A site built largely from hydrocarbon side chains and exposed backbone poses a particular problem: a binder has to match its shape without leaving buried polar groups unpaired. The site here was on the C-terminal domain of glutathione S-transferase AN1595 from Emericella nidulans, and the binder was a nanobody. All structures and changes in binding were predicted, not measured.

Target sequence: SSLDFVQIIRWISFTNTDVVTRMASWVRPLIGYTPYSKEEVLKAQQQTTQAIGVFEDSLRDRKYLVGDRLTLADIMCVSLVSFGFAQIFDKEWREAFPYFSGWYMMVMHLPIMKAVVEEVPFVEEGLPNAPP

Starting nanobody: QVQLQESGGGLVQAGGSLRLSCAASGTTFSIDVMGWYRQAPGKERELVASILDDGTTNYADSVKGRFTISRDNAKNTVYLQMNSLKPEDTAVYYCAVAREDSWSPLLFSVYWGQGTQVTVSS

Predicted structure:
Amino acid sequence: SSLDFVQIIRWISFTNTDVVTRMASWVRPLIGYTPYSKEEVLKAQQQTTQAIGVFEDSLRDRKYLVGDRLTLADIMCVSLVSFGFAQIFDKEWREAFPYFSGWYMMVMHLPIMKAVVEEVPFVEEGLPNAPP
Amino acid sequence: QVQLQESGGGLVQAGGSLRLSCAASGTTFSIDVMGWYRQAPGKERELVASILDDGTTNYADSVKGRFTISRDNAKNTVYLQMNSLKPEDTAVYYCAVAREDSWSPLLFSVYWGQGTQVTVSS
Repeated sequence: SSLDFVQIIRWISFTNTDVVTRMASWVRPLIGYTPYSKEEVLKAQQQTTQAIGVFEDSLRDRKYLVGDRLTLADIMCVSLVSFGFAQIFDKEWREAFPYFSGWYMMVMHLPIMKAVVEEVPFVEEGLPNAPP
Repeated sequence: QVQLQESGGGLVQAGGSLRLSCAASGTTFSIDVMGWYRQAPGKERELVASILDDGTTNYADSVKGRFTISRDNAKNTVYLQMNSLKPEDTAVYYCAVAREDSWSPLLFSVYWGQGTQVTVSS
């Protein structure tokens, strides 16, 4: 529906603007691409965590981001956050986000995603907040 | 796709030197960041040194003046020259390379080597 389409665009836009930017600020100093500051990395981590809280709250009582079926919102957002699951959304961090993490694993293991993803990122220990 | 082959680890006496090498293969695209991490028993993995494709380097404070990172972009190979080695440098050293994602350029794909043991005896 038109309302569903608006919600799909809203999720994709939110993820690209609020989540991707924060994840980048968290990761880039830790791989030595930008200058490192423990406080700035902590800030980026907190901001990312807050943004993921939006996913967690929504996914508490729903299987998919929009409506009751898979949409482009799930496919696009899961692909973007997979960079987090590869590097910083580690086992300890994921304990606070069971619905988000459950949704991620569910979507990434759907047949349509398995056709293009050989190995689902799901890091055990993420990049530590330490200087490069 | 991307494969990392590390070499150069081993046993050395304090004050000695080692040179680690890591070649990235299976890619025709440039690598934006190459680096070395280490993990000692009971400690978290830490970045030792990194080098960008333009030659900009970063070093952990504990290794400044003793370790030198360099890269050969034609061979997609990164090197770590480790001089004046100390027992506290004992760790498994991991090569890592990172590339900006083509579709989401703020994000990086990071690839890890298997690690090579460096042991510095007193």

Numbering is sequential along each chain, not by an antibody scheme. At the start, the nanobody's CDR3 lay against target helices bearing Val20, Arg28 and Phe83. All three CDRs met target Tyr33, and the framework reached the target's tail.

## Candidate 1: Leu106 to Tyr

Versus the running best, then the starting design, Leu106 to Tyr in CDR3 was predicted to bind worse. Tyrosine kept the contact with target Val20 and added packing and a backbone hydrogen bond to Arg28. However, binder Glu100 lost its hydrogen bond to target Tyr33, which may have offset those gains.

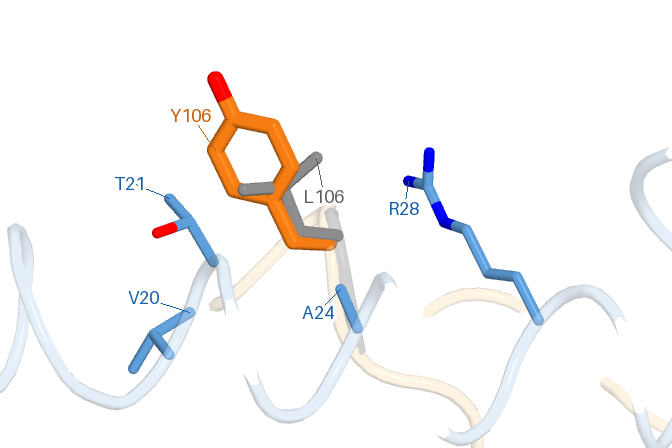
Leu106 to Tyr, with the old side chain gray, the new one orange, and target Val20, Thr21, Ala24 and Arg28 blue. In every panel, a dashed line is a polar contact in that particular model; the text counts only contacts that most of the models share.

## Candidate 2: Leu107 to Trp

In terms of predicted binding, Leu107 to Trp in CDR3 was a large step backward. Leucine had nestled against target Val20, Met23 and Phe83, whereas the variant could not be placed reliably. The indole was probably too large for that hydrophobic patch.

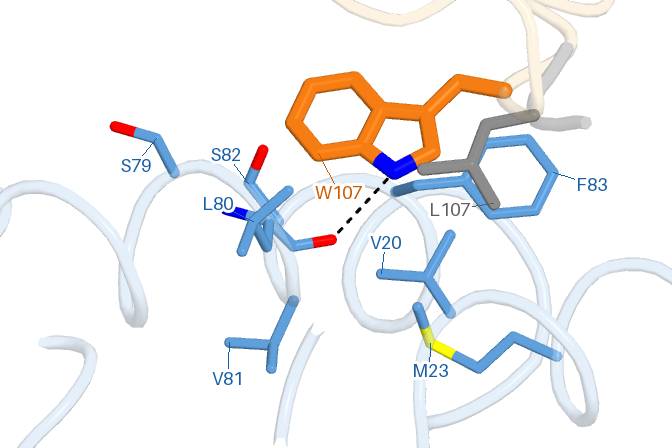
Leu107 to Trp among target residues including Val20, Met23 and Phe83.

## Candidate 3: Ser104 to Val and Ser109 to Arg

Between the running best and the variant with Ser104 to Val and Ser109 to Arg, the better predicted binder was the variant. These CDR3 serines had only grazed target Leu80 and Phe83, respectively. Valine now packed against both, and arginine against Phe83. Binder Leu107 also reached target Ala24, although Glu100 lost its bond to target Tyr33 and Leu106 its packing on target Val20. Covering more nonpolar surface plausibly helped, but neither change can be credited alone. Both were carried forward.

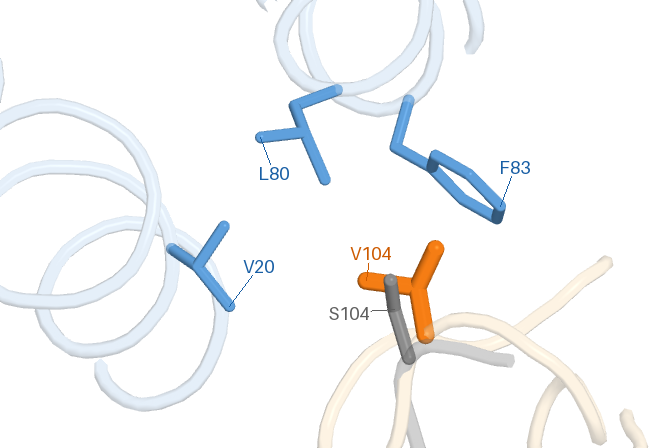
Ser104 to Val beside target Val20, Leu80 and Phe83.

## Candidate 4: Asp32 to Tyr

The computed verdict on Asp32 to Tyr in CDR1 was greatly worsened binding. Aspartate had rested against target Tyr33, and the variant gave no dependable complex, perhaps because a second ring crowded that spot.

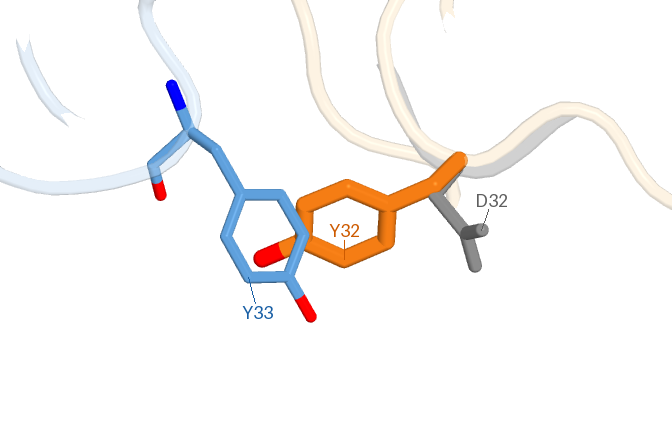
Asp32 to Tyr, laid onto the earlier design's pose, with target Tyr33.

## Candidate 5: Ser50 to Tyr and Phe108 to Met

According to the prediction, the variant with Ser50 to Tyr in CDR2 and Phe108 to Met in CDR3 bound far worse than the running best. Serine had hydrogen-bonded to the backbone of target Gly32, while phenylalanine lay against Arg28, Ile31 and Tyr33. No convincing arrangement emerged, and either the added bulk or the lost ring could have been responsible.

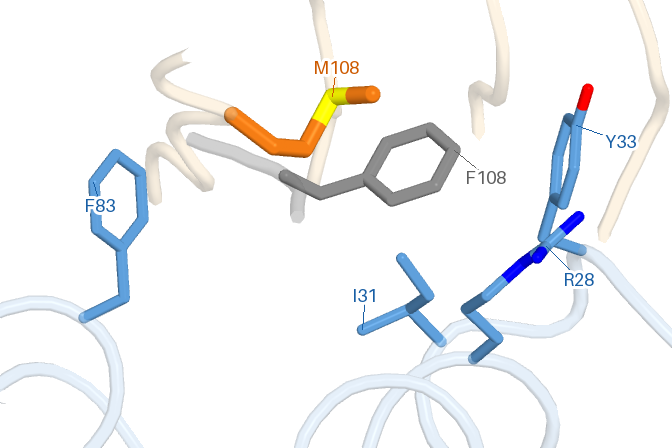
Phe108 to Met, laid onto the earlier design's pose, with target Arg28, Ile31, Tyr33 and Phe83.

## Candidate 6: Ala98 to Tyr

Ala98 to Tyr in CDR3 sharply weakened predicted binding. Alanine had just brushed target Ile31, and with tyrosine the nanobody's placement became uncertain. A light contact apparently did not mean room for a ring.

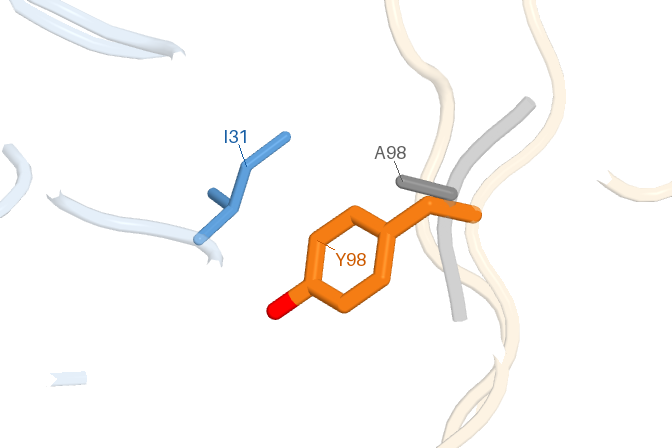
Ala98 to Tyr beside target Ile31.

## Candidate 7: Leu106 to Glu

Against the running best, Leu106 to Glu was predicted to bind better, and it was kept. Leucine had skimmed target Thr21, Ala24 and Arg28; glutamate did the same and also brushed Val20. A carboxylate may suit the positive surroundings of Arg28, although no salt bridge appeared.

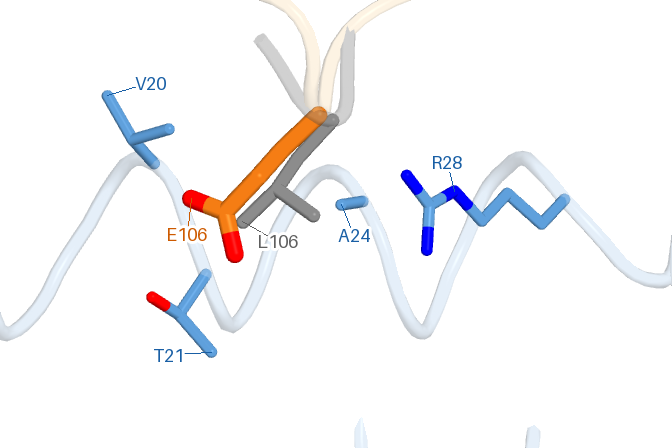
Leu106 to Glu with target Val20, Thr21, Ala24 and Arg28.

## Candidate 8: Leu107 to Tyr

For modelled binding, Leu107 to Tyr was a major setback. Tyrosine kept target Phe83 but traded Val20, Met23 and Ala24 for Val27 and Gln87, hydrogen-bonding to Gln87 and the Phe83 backbone. Binder Glu106 gained a salt bridge to target Arg28, while binder Val104 came off target Leu80. The new polar bonds seemingly could not repay the loss of leucine's fit.

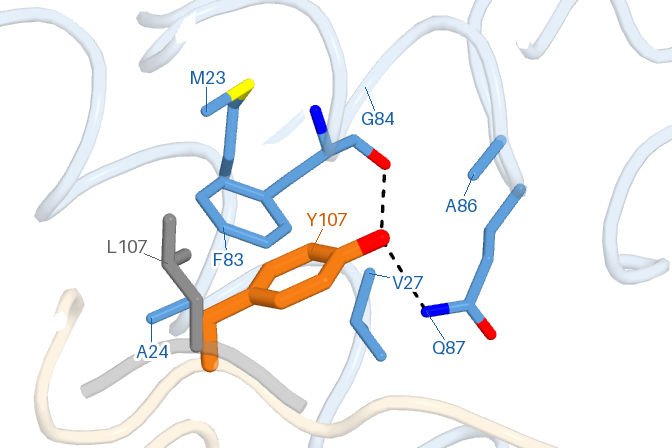
Leu107 to Tyr among target residues including Met23, Val27, Phe83 and Gln87.

## Candidate 9: Asp101 to Ser

Of the running best and the Asp101 to Ser variant, the running best was by far the better predicted binder. This CDR3 aspartate had leaned on target Phe83, whereas serine made no lasting contact. Binder Ser50 also lost its hold on target Gly32, suggesting a shift beyond the changed loop.

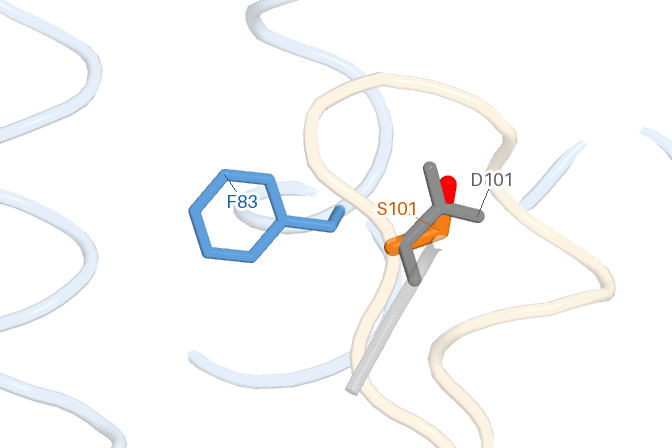
Asp101 to Ser beside target Phe83.

## Candidate 10: Tyr59 to Met and Glu106 to Met

With Tyr59 to Met in CDR2 and Glu106 to Met, computed binding held about steady, and neither was kept. Position 59 still only grazed target Pro132. Met106 packed against target Thr21, Ala24 and Arg28, with a backbone hydrogen bond to the last, but binder Leu47, Ser50 and Val104 each lost packing. Gains and losses may have cancelled.

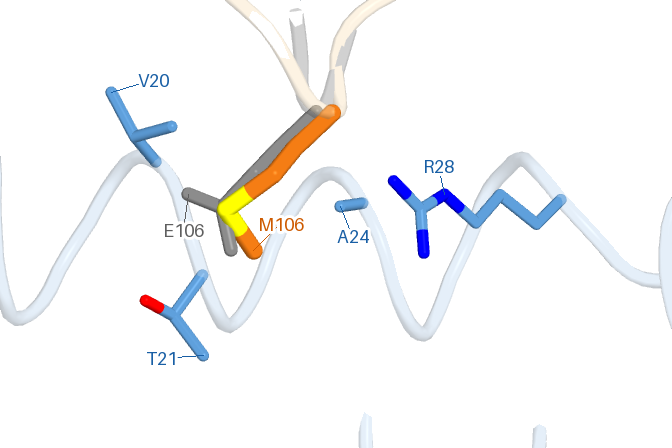
Glu106 to Met with target Val20, Thr21, Ala24 and Arg28.

## Candidate 11: Leu52 to Phe

The prediction had Leu52 to Phe in CDR2 binding far worse than the running best. Leucine had sat against target Tyr33, and the variant found no trustworthy pose. As at binder position 32, a ring may have been too bulky there.

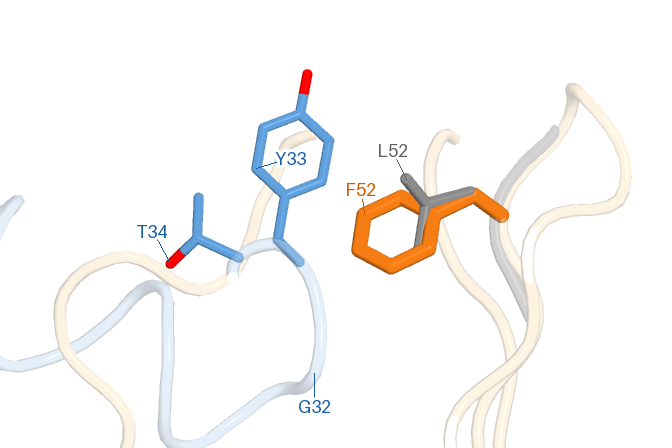
Leu52 to Phe, laid onto the earlier design's pose, with target Gly32, Tyr33 and Thr34.

## Candidate 12: Val110 to Ile

Val110 to Ile in CDR3 improved predicted binding and was carried forward. Both side chains packed against target Gln87. Elsewhere, binder Glu100 regained its hydrogen bond to target Tyr33 and binder Glu106 formed one to target Thr21, while Ser50 let go of target Gly32. The extra carbon may have subtly reseated the loop.

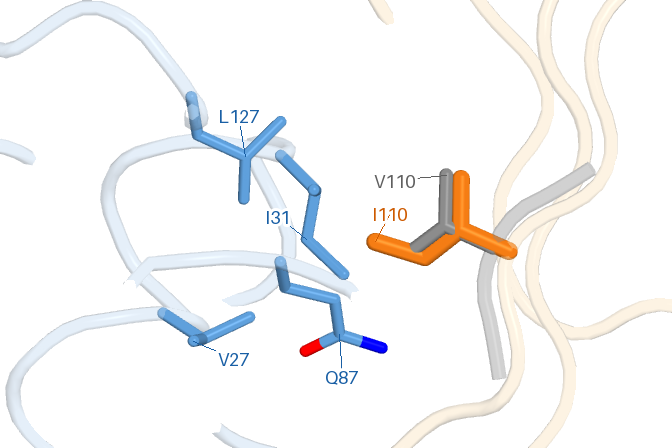
Val110 to Ile with target Val27, Ile31, Gln87 and Leu127.

## Candidate 13: Glu100 to Arg

Versus the running best, Glu100 to Arg in CDR3 was predicted to bind about equally well, and it was not adopted. Arginine preserved the hydrogen bond to target Tyr33 and added packing there. That gain was perhaps balanced by like charge near target Arg28 and the loss of binder Glu106's bond to target Thr21.

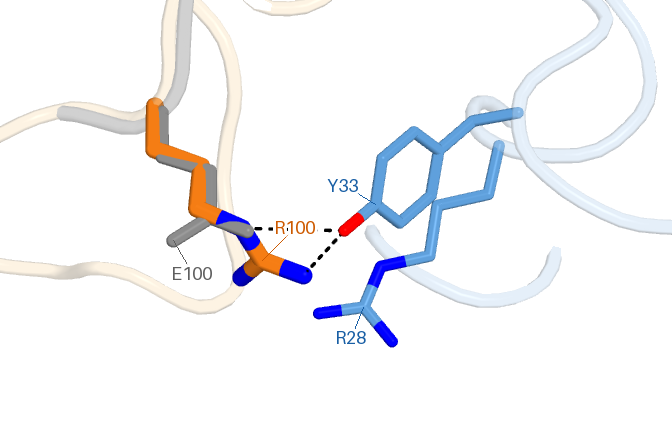
Glu100 to Arg with target Arg28 and Tyr33.

## Candidate 14: Asp101 to Val

In terms of computed binding, Asp101 to Val was a long step back. Valine still touched target Phe83. Binder Glu44 and Trp103 gained packing, while Arg45 lost its hydrogen bond to the target Gly126 backbone and Asn58 its packing on target Pro132. These contacts hardly explain so large a drop, but together with the serine result it suggests that aspartate itself mattered.

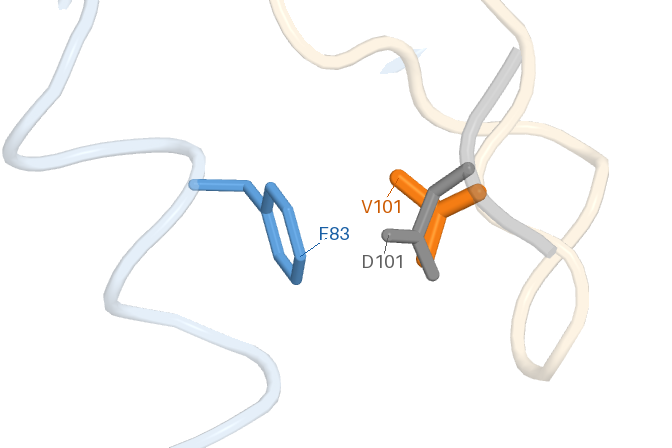
Asp101 to Val beside target Phe83.

## Candidate 15: Glu106 to Leu

Of the running best and the Glu106 to Leu variant, the prediction preferred the running best. Glutamate had packed against target Val20 and hydrogen-bonded to Thr21 and, through its backbone, Arg28. Leucine made only glancing contacts, and binder Glu100 lost its bond to target Tyr33, though Val104 regained target Phe83. The reversal supported a polar role for this position.

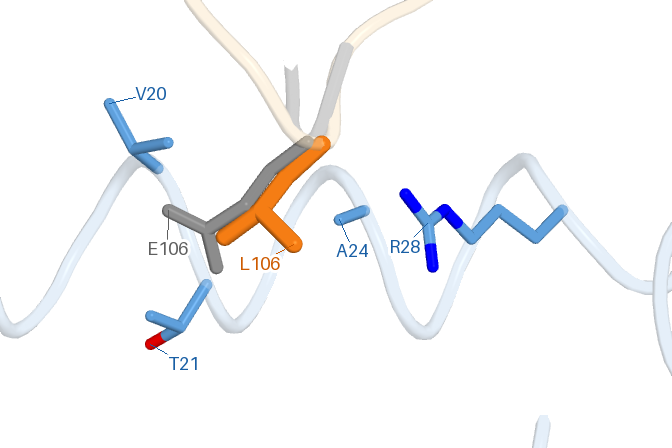
Glu106 to Leu with target Val20, Thr21, Ala24 and Arg28.

## Candidate 16: Leu107 to Trp

The modelled verdict on Leu107 to Trp in this newer background was much worse binding. Leucine had contacted target Val20, Met23, Ala24 and Phe83, and tryptophan again left no credible pose. The neighbouring changes had apparently opened no extra room.

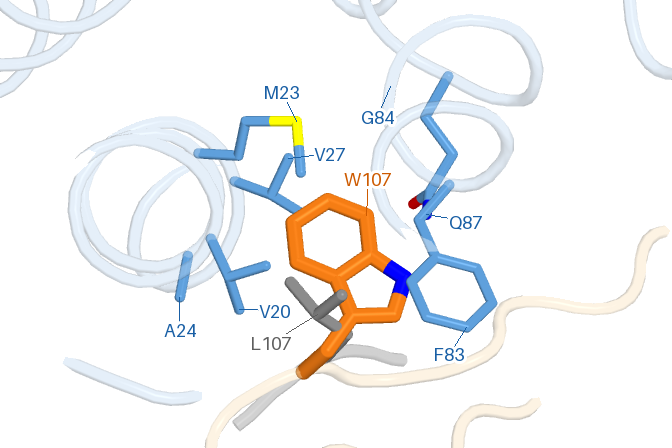
Leu107 to Trp among target residues including Val20, Met23, Ala24 and Phe83.

## Candidate 17: Arg109 to Leu

According to the prediction, the Arg109 to Leu variant bound worse than the running best. Leucine packed against target Phe83 as arginine had, but binder Arg45 lost its bond to the target Gly126 backbone. Arginine's length or charge may therefore have mattered beyond simple packing.

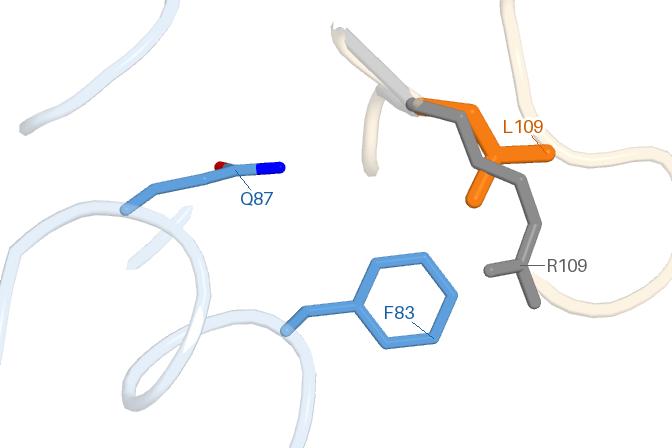
Arg109 to Leu with target Phe83 and Gln87.

## Candidate 18: Tyr59 to Arg and Arg109 to His

Together, Tyr59 to Arg and Arg109 to His weakened predicted binding. Position 59 still skimmed target Pro132, and histidine stayed against Phe83. Binder Ser50 recovered its bond to target Gly32, but Arg45 lost its bond to target Gly126 and Leu107 came off target Ala24. This echoed leucine at 109, although the two changes cannot be separated.

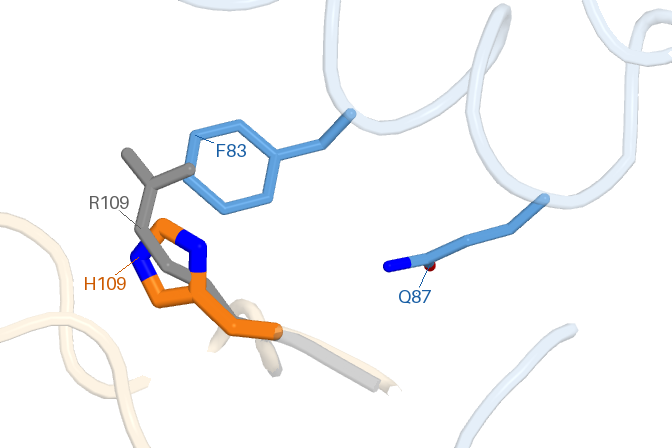
Arg109 to His with target Phe83 and Gln87.

## What the predictions favored

The best design was candidate 12, carrying Ser104 to Val, Leu106 to Glu, Ser109 to Arg and Val110 to Ile. It was predicted to bind far better than the start, with a confidently modelled interface.

Final nanobody: QVQLQESGGGLVQAGGSLRLSCAASGTTFSIDVMGWYRQAPGKERELVASILDDGTTNYADSVKGRFTISRDNAKNTVYLQMNSLKPEDTAVYYCAVAREDSWVPELFRIYWGQGTQVTVSS

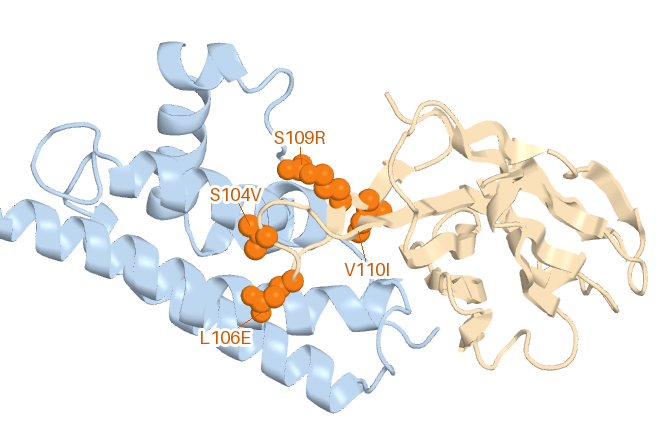
The whole final complex, with the target pale blue, the binder pale orange and side chains that differ from the start as orange spheres.

The predictions favored a CDR3 fitted closely to the target helices. That meant leucine at binder position 107 against target Val20, Met23, Ala24 and Phe83, aspartate at 101 and arginine at 109 beside target Phe83, glutamate at 106 near target Thr21 and Arg28, and isoleucine at 110 against target Gln87. Valine at 104 and phenylalanine at 108 also lay in the interface, though neither was tested alone. Around this core, binder Leu52 and Glu100 met target Tyr33, while binder Tyr37, Arg45, Asn58 and Ala60 hydrogen-bonded to target backbone.

The predictions disfavored replacing binder Asp101 or Arg109 and, most consistently, introducing large aromatic rings, as at binder positions 32, 52, 98, 106 and 107.